# Nanobody design review: a bacterial threonyl-tRNA synthetase editing domain

The target was a bacterial threonyl-tRNA synthetase editing domain-containing protein.

Target sequence: MKLLMFYAHDFWYRTHERVLETVPDVPSEETHREIAVIFYHAEETDRDREDKVAVKWVKNAKWLARKFGTQRILLHSFNHLASTKAPADVARRLAAVVRDRLERTGFTVSETPFGYQNEWKIHVSGDSLAKVFKEI

Starting nanobody sequence: QVKLEESGGGLVQAGGSLRLSCAASGSIDDDFDVGWFRQAPGKEREFVADIFWGNGNAYYADSVKGRFTIYRDNYKNTVYLQMNSLKPEDTAVYYCNADDYRNFPDYWGQGTQVTVSS

Co-folded model of the target and the binder:
Amino acid sequence: MKLLMFYAHDFWYRTHERVLETVPDVPSEETHREIAVIFYHAEETDRDREDKVAVKWVKNAKWLARKFGTQRILLHSFNHLASTKAPADVARRLAAVVRDRLERTGFTVSETPFGYQNEWKIHVSGDSLAKVFKEI
Amino acid sequence: QVKLEESGGGLVQAGGSLRLSCAASGSIDDDFDVGWFRQAPGKEREFVADIFWGNGNAYYADSVKGRFTIYRDNYKNTVYLQMNSLKPEDTAVYYCNADDYRNFPDYWGQGTQVTVSS
Repeated sequence: MKLLMFYAHDFWYRTHERVLETVPDVPSEETHREIAVIFYHAEETDRDREDKVAVKWVKNAKWLARKFGTQRILLHSFNHLASTKAPADVARRLAAVVRDRLERTGFTVSETPFGYQNEWKIHVSGDSLAKVFKEI
Repeated sequence: QVKLEESGGGLVQAGGSLRLSCAASGSIDDDFDVGWFRQAPGKEREFVADIFWGNGNAYYADSVKGRFTIYRDNYKNTVYLQMNSLKPEDTAVYYCNADDYRNFPDYWGQGTQVTVSS
């Protein structure tokens, strides 16, 4: 799995196009402030090591949030970080486990709608730790 | 290796106070959370409070905000949980936890019982 992580002063998104017909047709638009934004790309091999991926994902997301003193985390599916892609059900299951584990430790977790192309705007902090790439 | 030793649990009346202590032996650095979880009988373990070692910021579950205070001793690897205005719902085993963001699994203490009588 690849993670591209940001600390954002502002993150806005709007649903643009539903690309996965098995997900609900529910348009949304949200603004989030002072938030750790986690772009994730689940890879084909992740299906064979989901427990390890989930643990590493949780630890990296928590670490970034703690470094910037926020309890807010946003998860955004972003299949542009690797050459393979996990099946959609694998990616959704991983994100659900990660969300549950983060919430159980006092974080507020938001997600952009899975199976959509989303329009977004991000104001990334200037701090060097506000932009982190992880291979997990 | 990190070892965690809890103390300060006991029986207290509703509205009373207790202070829990967690002494950590071993290396704790800037990439650790150290704090408290609790588990009541028949319930899942839940987050109470922690401190991020890198900046000393404290974080609290909504159920304990304004009643509990977590702090560390600047001279020790020790974390304290001051529990005020205790309610019967606070009755649980309280576990110290150290989350090392560079490694896994987490470190856990053996727990200390807190019982709040009405």

All structures and binding effects described here were computed, and none was measured.

## 1. V34I and D99E

The nanobody mutations V34I in CDR1 and D99E in CDR3 (numbered sequentially along each chain) were together predicted to be beneficial. Asp99 had formed salt bridges with target Lys59 and Lys62, whereas Glu99 kept only the one to Lys62. Position 34 made no consistent target contact as either valine or isoleucine. The contacts did not explain the gain, and neither mutation was tested alone. This mutant replaced the starting design as the reference.

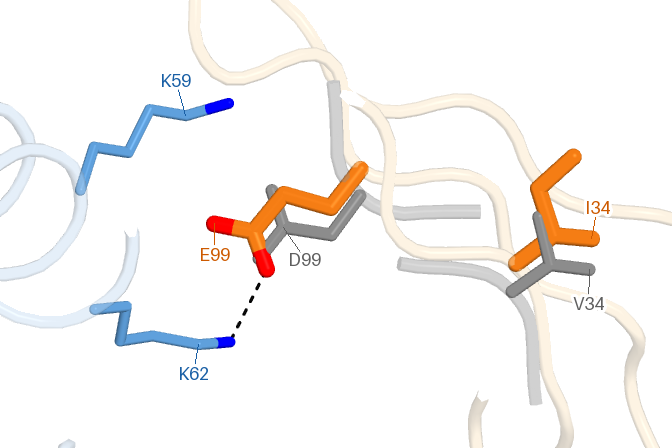
V34I and D99E, with old side chains in gray, new ones in orange, and target Lys59 and Lys62 in blue. Each close-up shows one of several predicted models, with close polar atoms joined by dashes; the discussion ignores those that don't recur across predictions.

## 2. Y101P

Y101P in CDR3 scored far below the reference. Tyr101 had rested against target Lys59, Lys62 and Trp63, and the mutant could not be placed reliably on the target. Proline removes the aromatic ring and restricts the backbone, and either change could have contributed.

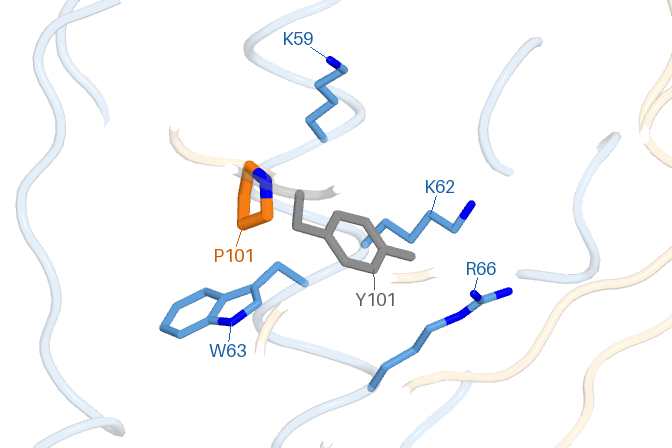
Y101P with target Lys59, Lys62, Trp63 and Arg66.

## 3. N55I and N57L

The CDR2 pair N55I and N57L was predicted to be strongly deleterious. Asn55 had hydrogen-bonded to the backbone of target Arg66, while Ile55 only grazed Arg66 and Gly69. Position 57 had marginal contact with target Gly69 before and after. Losing the hydrogen bond was the likelier cause, although the mutations were not separated.

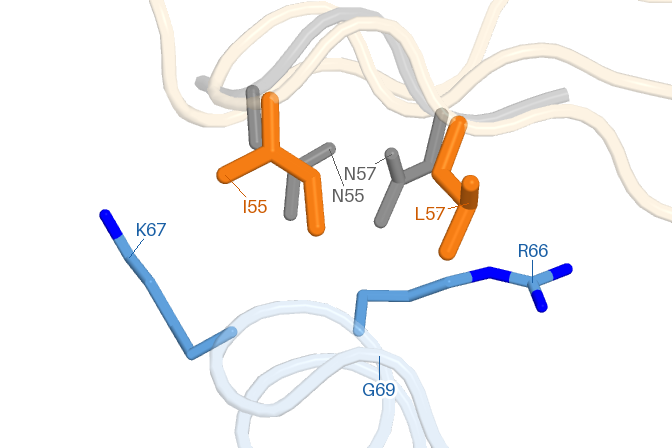
N55I and N57L with target Arg66, Lys67 and Gly69.

## 4. F52S and D106E

Combining F52S in CDR2 with D106E in CDR3 gave a mutant that scored far below the reference. Phe52 had packed against target Arg66 and Lys67, and Asp106 had paired with target Lys59. No dependable binding mode emerged afterward. Serine probably could not cover those long side chains as a ring did, but the longer acid at 106 may also have mattered.

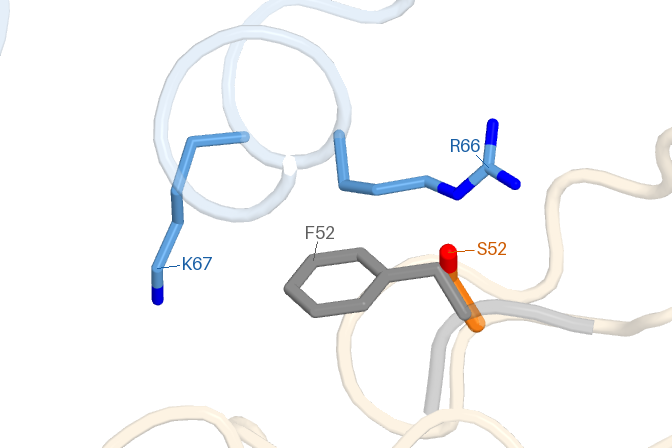
F52S, superimposed on the reference pose, with target Arg66 and Lys67.

## 5. Y101H

Y101H was predicted to be highly deleterious. Where Tyr101 had contacted target Lys59, Lys62 and Trp63, the mutant had no well-defined placement. Histidine's smaller, more polar ring apparently could not stand in for tyrosine, suggesting that aromaticity alone was insufficient.

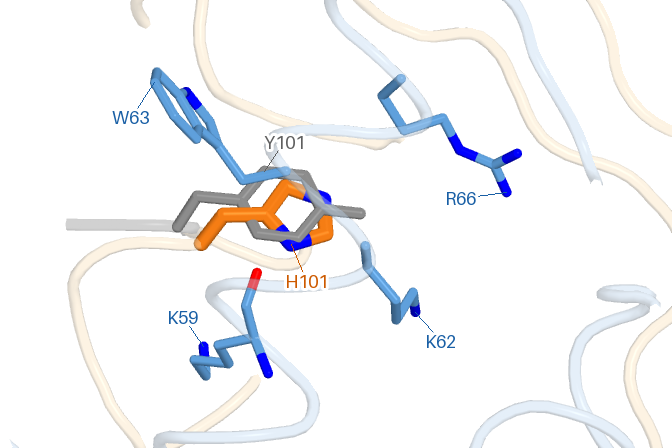
Y101H, overlaid on the reference pose, with target Lys59, Lys62, Trp63 and Arg66.

## 6. D100L

The CDR3 mutant D100L scored far below the reference. Asp100 had hydrogen-bonded to target Lys59 through its backbone, and the mutant's binding mode was uncertain. Leucine retains that backbone, so the contact did not readily explain the loss. The aspartate may have supported the loop's shape or complemented the site's positive charge.

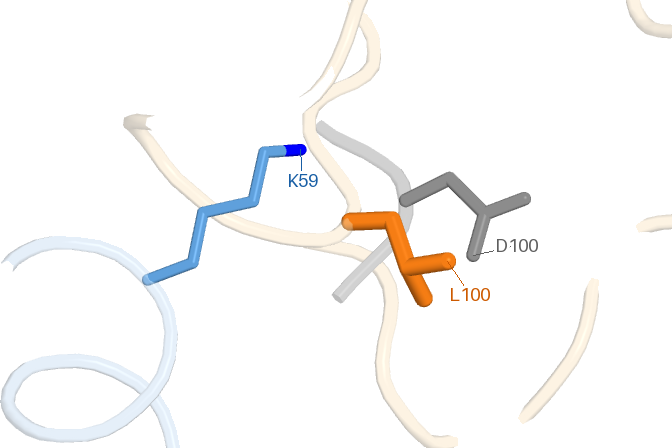
D100L, placed on the reference pose, with target Lys59.

## 7. Y101Q

A large deleterious effect was predicted for Y101Q. The packing of Tyr101 against target Lys59, Lys62 and Trp63 gave way to an unreliable model of the complex. Glutamine can form hydrogen bonds, but it lacks the broad ring that probably suited the lysine stems and the tryptophan.

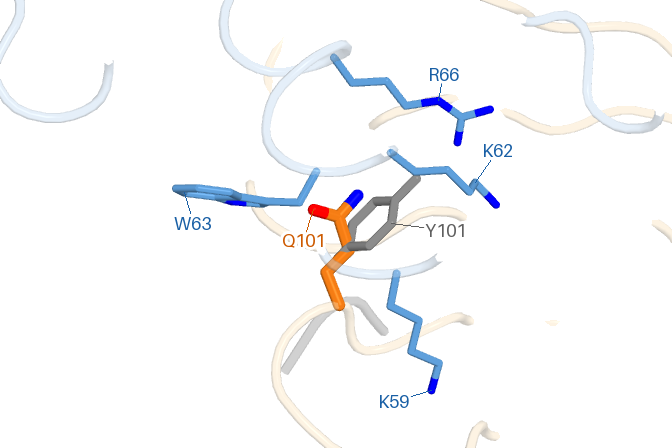
Y101Q with target Lys59, Lys62, Trp63 and Arg66.

## 8. F104S

F104S in CDR3 scored far below the reference. Phe104 had lain against target Val55, Lys56 and Lys59, whereas Ser104 only brushed Lys59. The small polar side chain likely left the nonpolar parts of this helical surface uncovered.

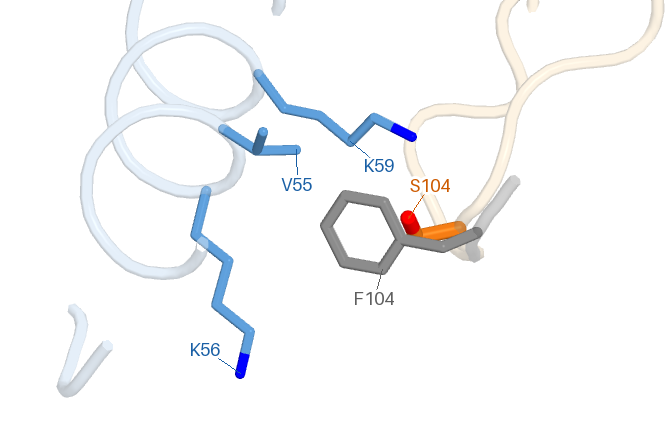
F104S with target Val55, Lys56 and Lys59.

## 9. D31P and E99L

Together, D31P in CDR1 and E99L in CDR3 were predicted to be strongly deleterious. Asp31 had packed against and hydrogen-bonded to target Trp63 and formed a salt bridge with Lys67, but Pro31 kept only a glancing contact with Trp63. Leu99 traded the salt bridge to target Lys62 for packing against Lys59.

Elsewhere, nanobody Asp33 gained a salt bridge to target Lys62, and nanobody Phe52 met target Trp63. The nanobody also lost its Asn55 hydrogen bond and its Phe104 contact with target Lys59. Removing two acids from a basic site plausibly outweighed the new contacts.

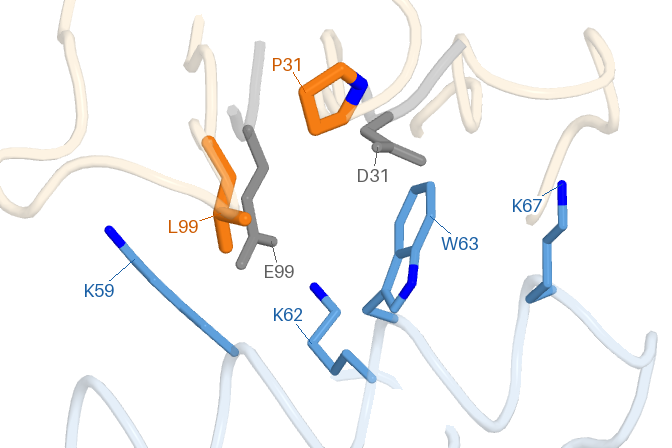
D31P and E99L with target Lys59, Lys62, Trp63 and Lys67.

## 10. D33F and Y101G

The mutant carrying D33F in CDR1 and Y101G in CDR3 scored far below the reference. The salt bridge from Asp33 to target Arg66 was replaced by Phe33 packing against Lys62, Trp63 and Arg66. Gly101 retained only faint contact with target Lys59 and Trp63 in place of the tyrosine's packing.

Nanobody Asp50 and Glu99 gained salt bridges to target Lys62 and Lys59, respectively, and nanobody Phe52 reached target Trp63. These contacts and the new ring apparently did not make up for losing both the acid and the tyrosine.

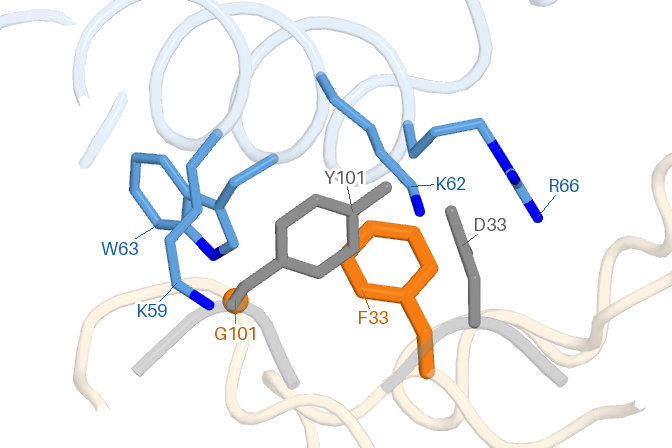
D33F and Y101G with target Lys59, Lys62, Trp63 and Arg66.

## 11. D33Y

On its own, D33Y was predicted to be highly deleterious. It removed the acid that had paired with target Arg66, and no credible bound arrangement was found. Since nanobody Tyr101 was still present, position 33 seemed to matter in itself, through charge, small size or both.

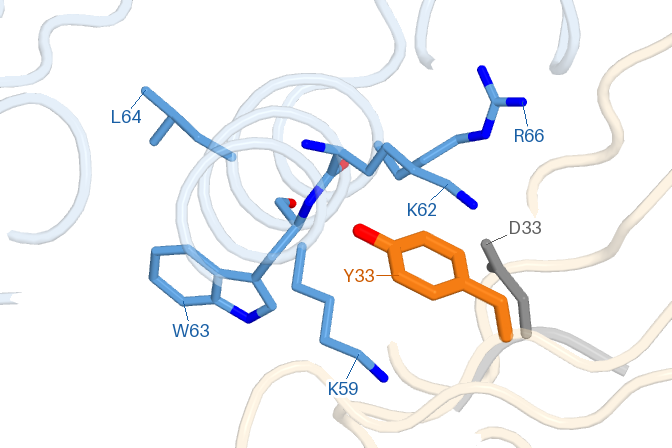
D33Y with target Lys59, Lys62, Trp63, Leu64 and Arg66.

## 12. E99K

The charge reversal E99K scored far below the reference. Lys99 lay against target Lys59, and the salt bridge to Lys62 was gone. A positive charge among these lysines was probably repulsive, consistent with a preference for an acid here.

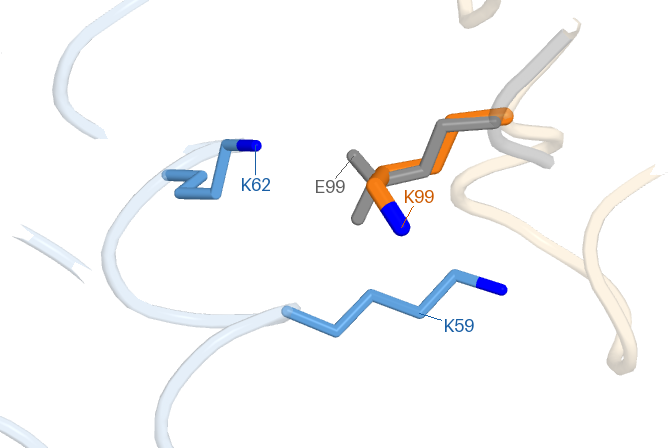
E99K with target Lys59 and Lys62.

## 13. D100T

For D100T, the predicted effect was strongly deleterious. The reference had a backbone hydrogen bond from Asp100 to target Lys59, while the mutant could not be positioned with confidence. Polar threonine failed as leucine had, which pointed to aspartate's charge or conformational preferences, although the contacts could not confirm either.

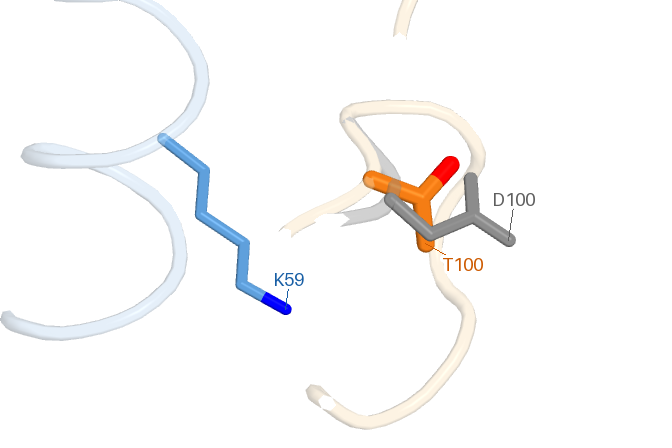
D100T with target Lys59.

## 14. P105A

P105A in CDR3 scored above the reference. Pro105 had made no consistent target contact, and Ala105 only skimmed target Lys59. Nanobody Glu99 gained a salt bridge to that lysine, while nanobody Asp100 and Asn103 lost their backbone hydrogen bonds to it. Nanobody Phe104 no longer packed against target Val55.

Removing proline may have let the loop settle into better charge pairing, though the mixed contact changes left this uncertain. The mutant became the reference, with V34I and D99E retained.

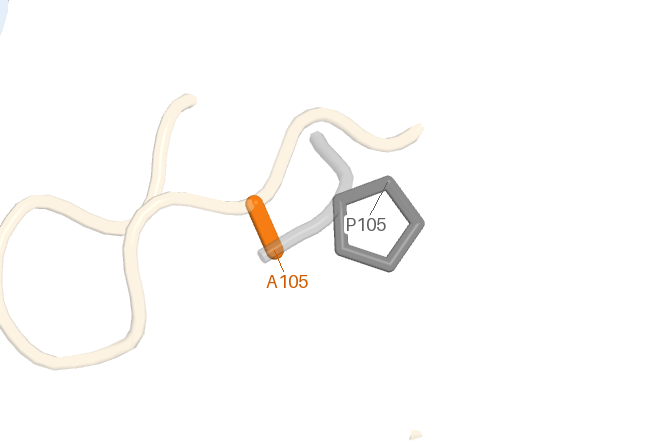
P105A, with no target residue near enough to be shown.

## 15. D100G and Y101P

D100G with Y101P was predicted to be strongly deleterious relative to the new reference. Asp100 had only lightly touched target Lys59, while Tyr101 had still covered target Lys59, Lys62 and Trp63. The mutant had no reliable binding mode. Y101P alone had been very damaging in the earlier background, so the contribution of D100G could not be judged.

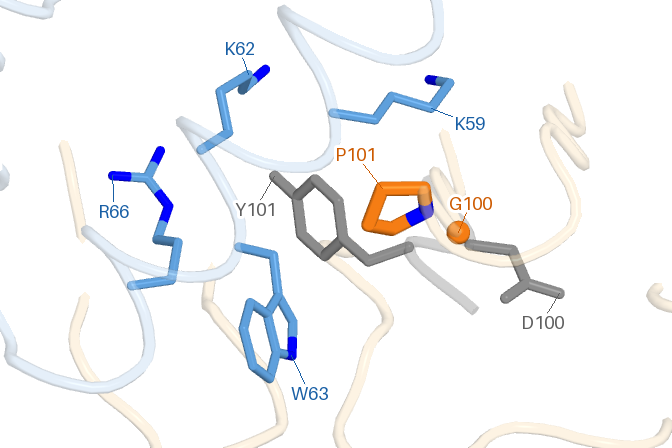
D100G and Y101P, superimposed on the reference pose, with target Lys59, Lys62, Trp63 and Arg66.

## 16. F52T

F52T scored far below the reference. The ring that had lain against target Arg66 and Lys67 was gone, and the mutant's placement was uncertain. This single mutation supported the inference from F52S with D106E that a small polar residue could not replace Phe52.

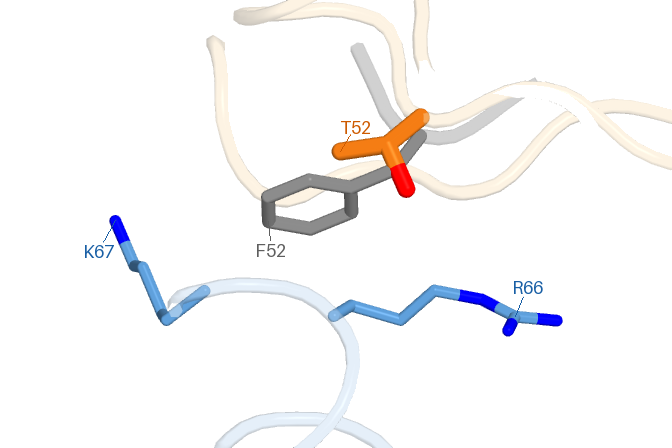
F52T, overlaid on the reference pose, with target Arg66 and Lys67.

## Final design and target preferences

The best design carried V34I, D99E and P105A. It scored far above the starting nanobody, and its interface was predicted with confidence.

Final sequence: QVKLEESGGGLVQAGGSLRLSCAASGSIDDDFDIGWFRQAPGKEREFVADIFWGNGNAYYADSVKGRFTIYRDNYKNTVYLQMNSLKPEDTAVYYCNAEDYRNFADYWGQGTQVTVSS

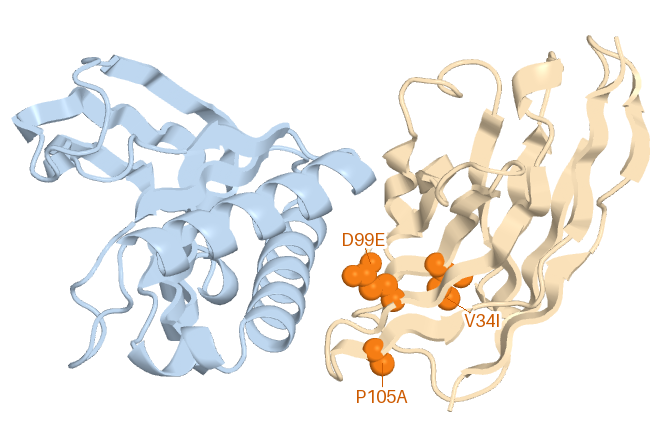
The final complex, with the target in pale blue, the nanobody in pale orange, and the side chains changed by V34I, D99E and P105A as orange spheres.

The predictions favored acidic nanobody residues facing the target's basic helical surface. Asp31 paired with target Lys67, Asp33 and Asp50 with target Arg66, Glu99 with target Lys59 and Lys62, and Asp106 with target Lys59. They also favored large aromatic rings on that surface: Phe52 against target Arg66 and Lys67, Tyr101 against target Lys59, Lys62 and Trp63, and Phe104 against target Lys56 and Lys59.

Nanobody Asn55 supplied a hydrogen bond to the target backbone. Further contacts came from nanobody positions that, like Asp50, were never varied: Phe37 and Phe47 with target Thr105, Glu44 with target Arg104, and Tyr59 with target Arg66 and Gln71.

The predicted gains came from modest changes that preserved these charges and rings. The predictions argued against smaller or more polar residues at nanobody positions 52, 101 and 104, and against losing the acids at 33, 99 or 100. Proline at 31 and hydrophobic residues at 55 and 57 were also disfavored, though only on the evidence of double mutants.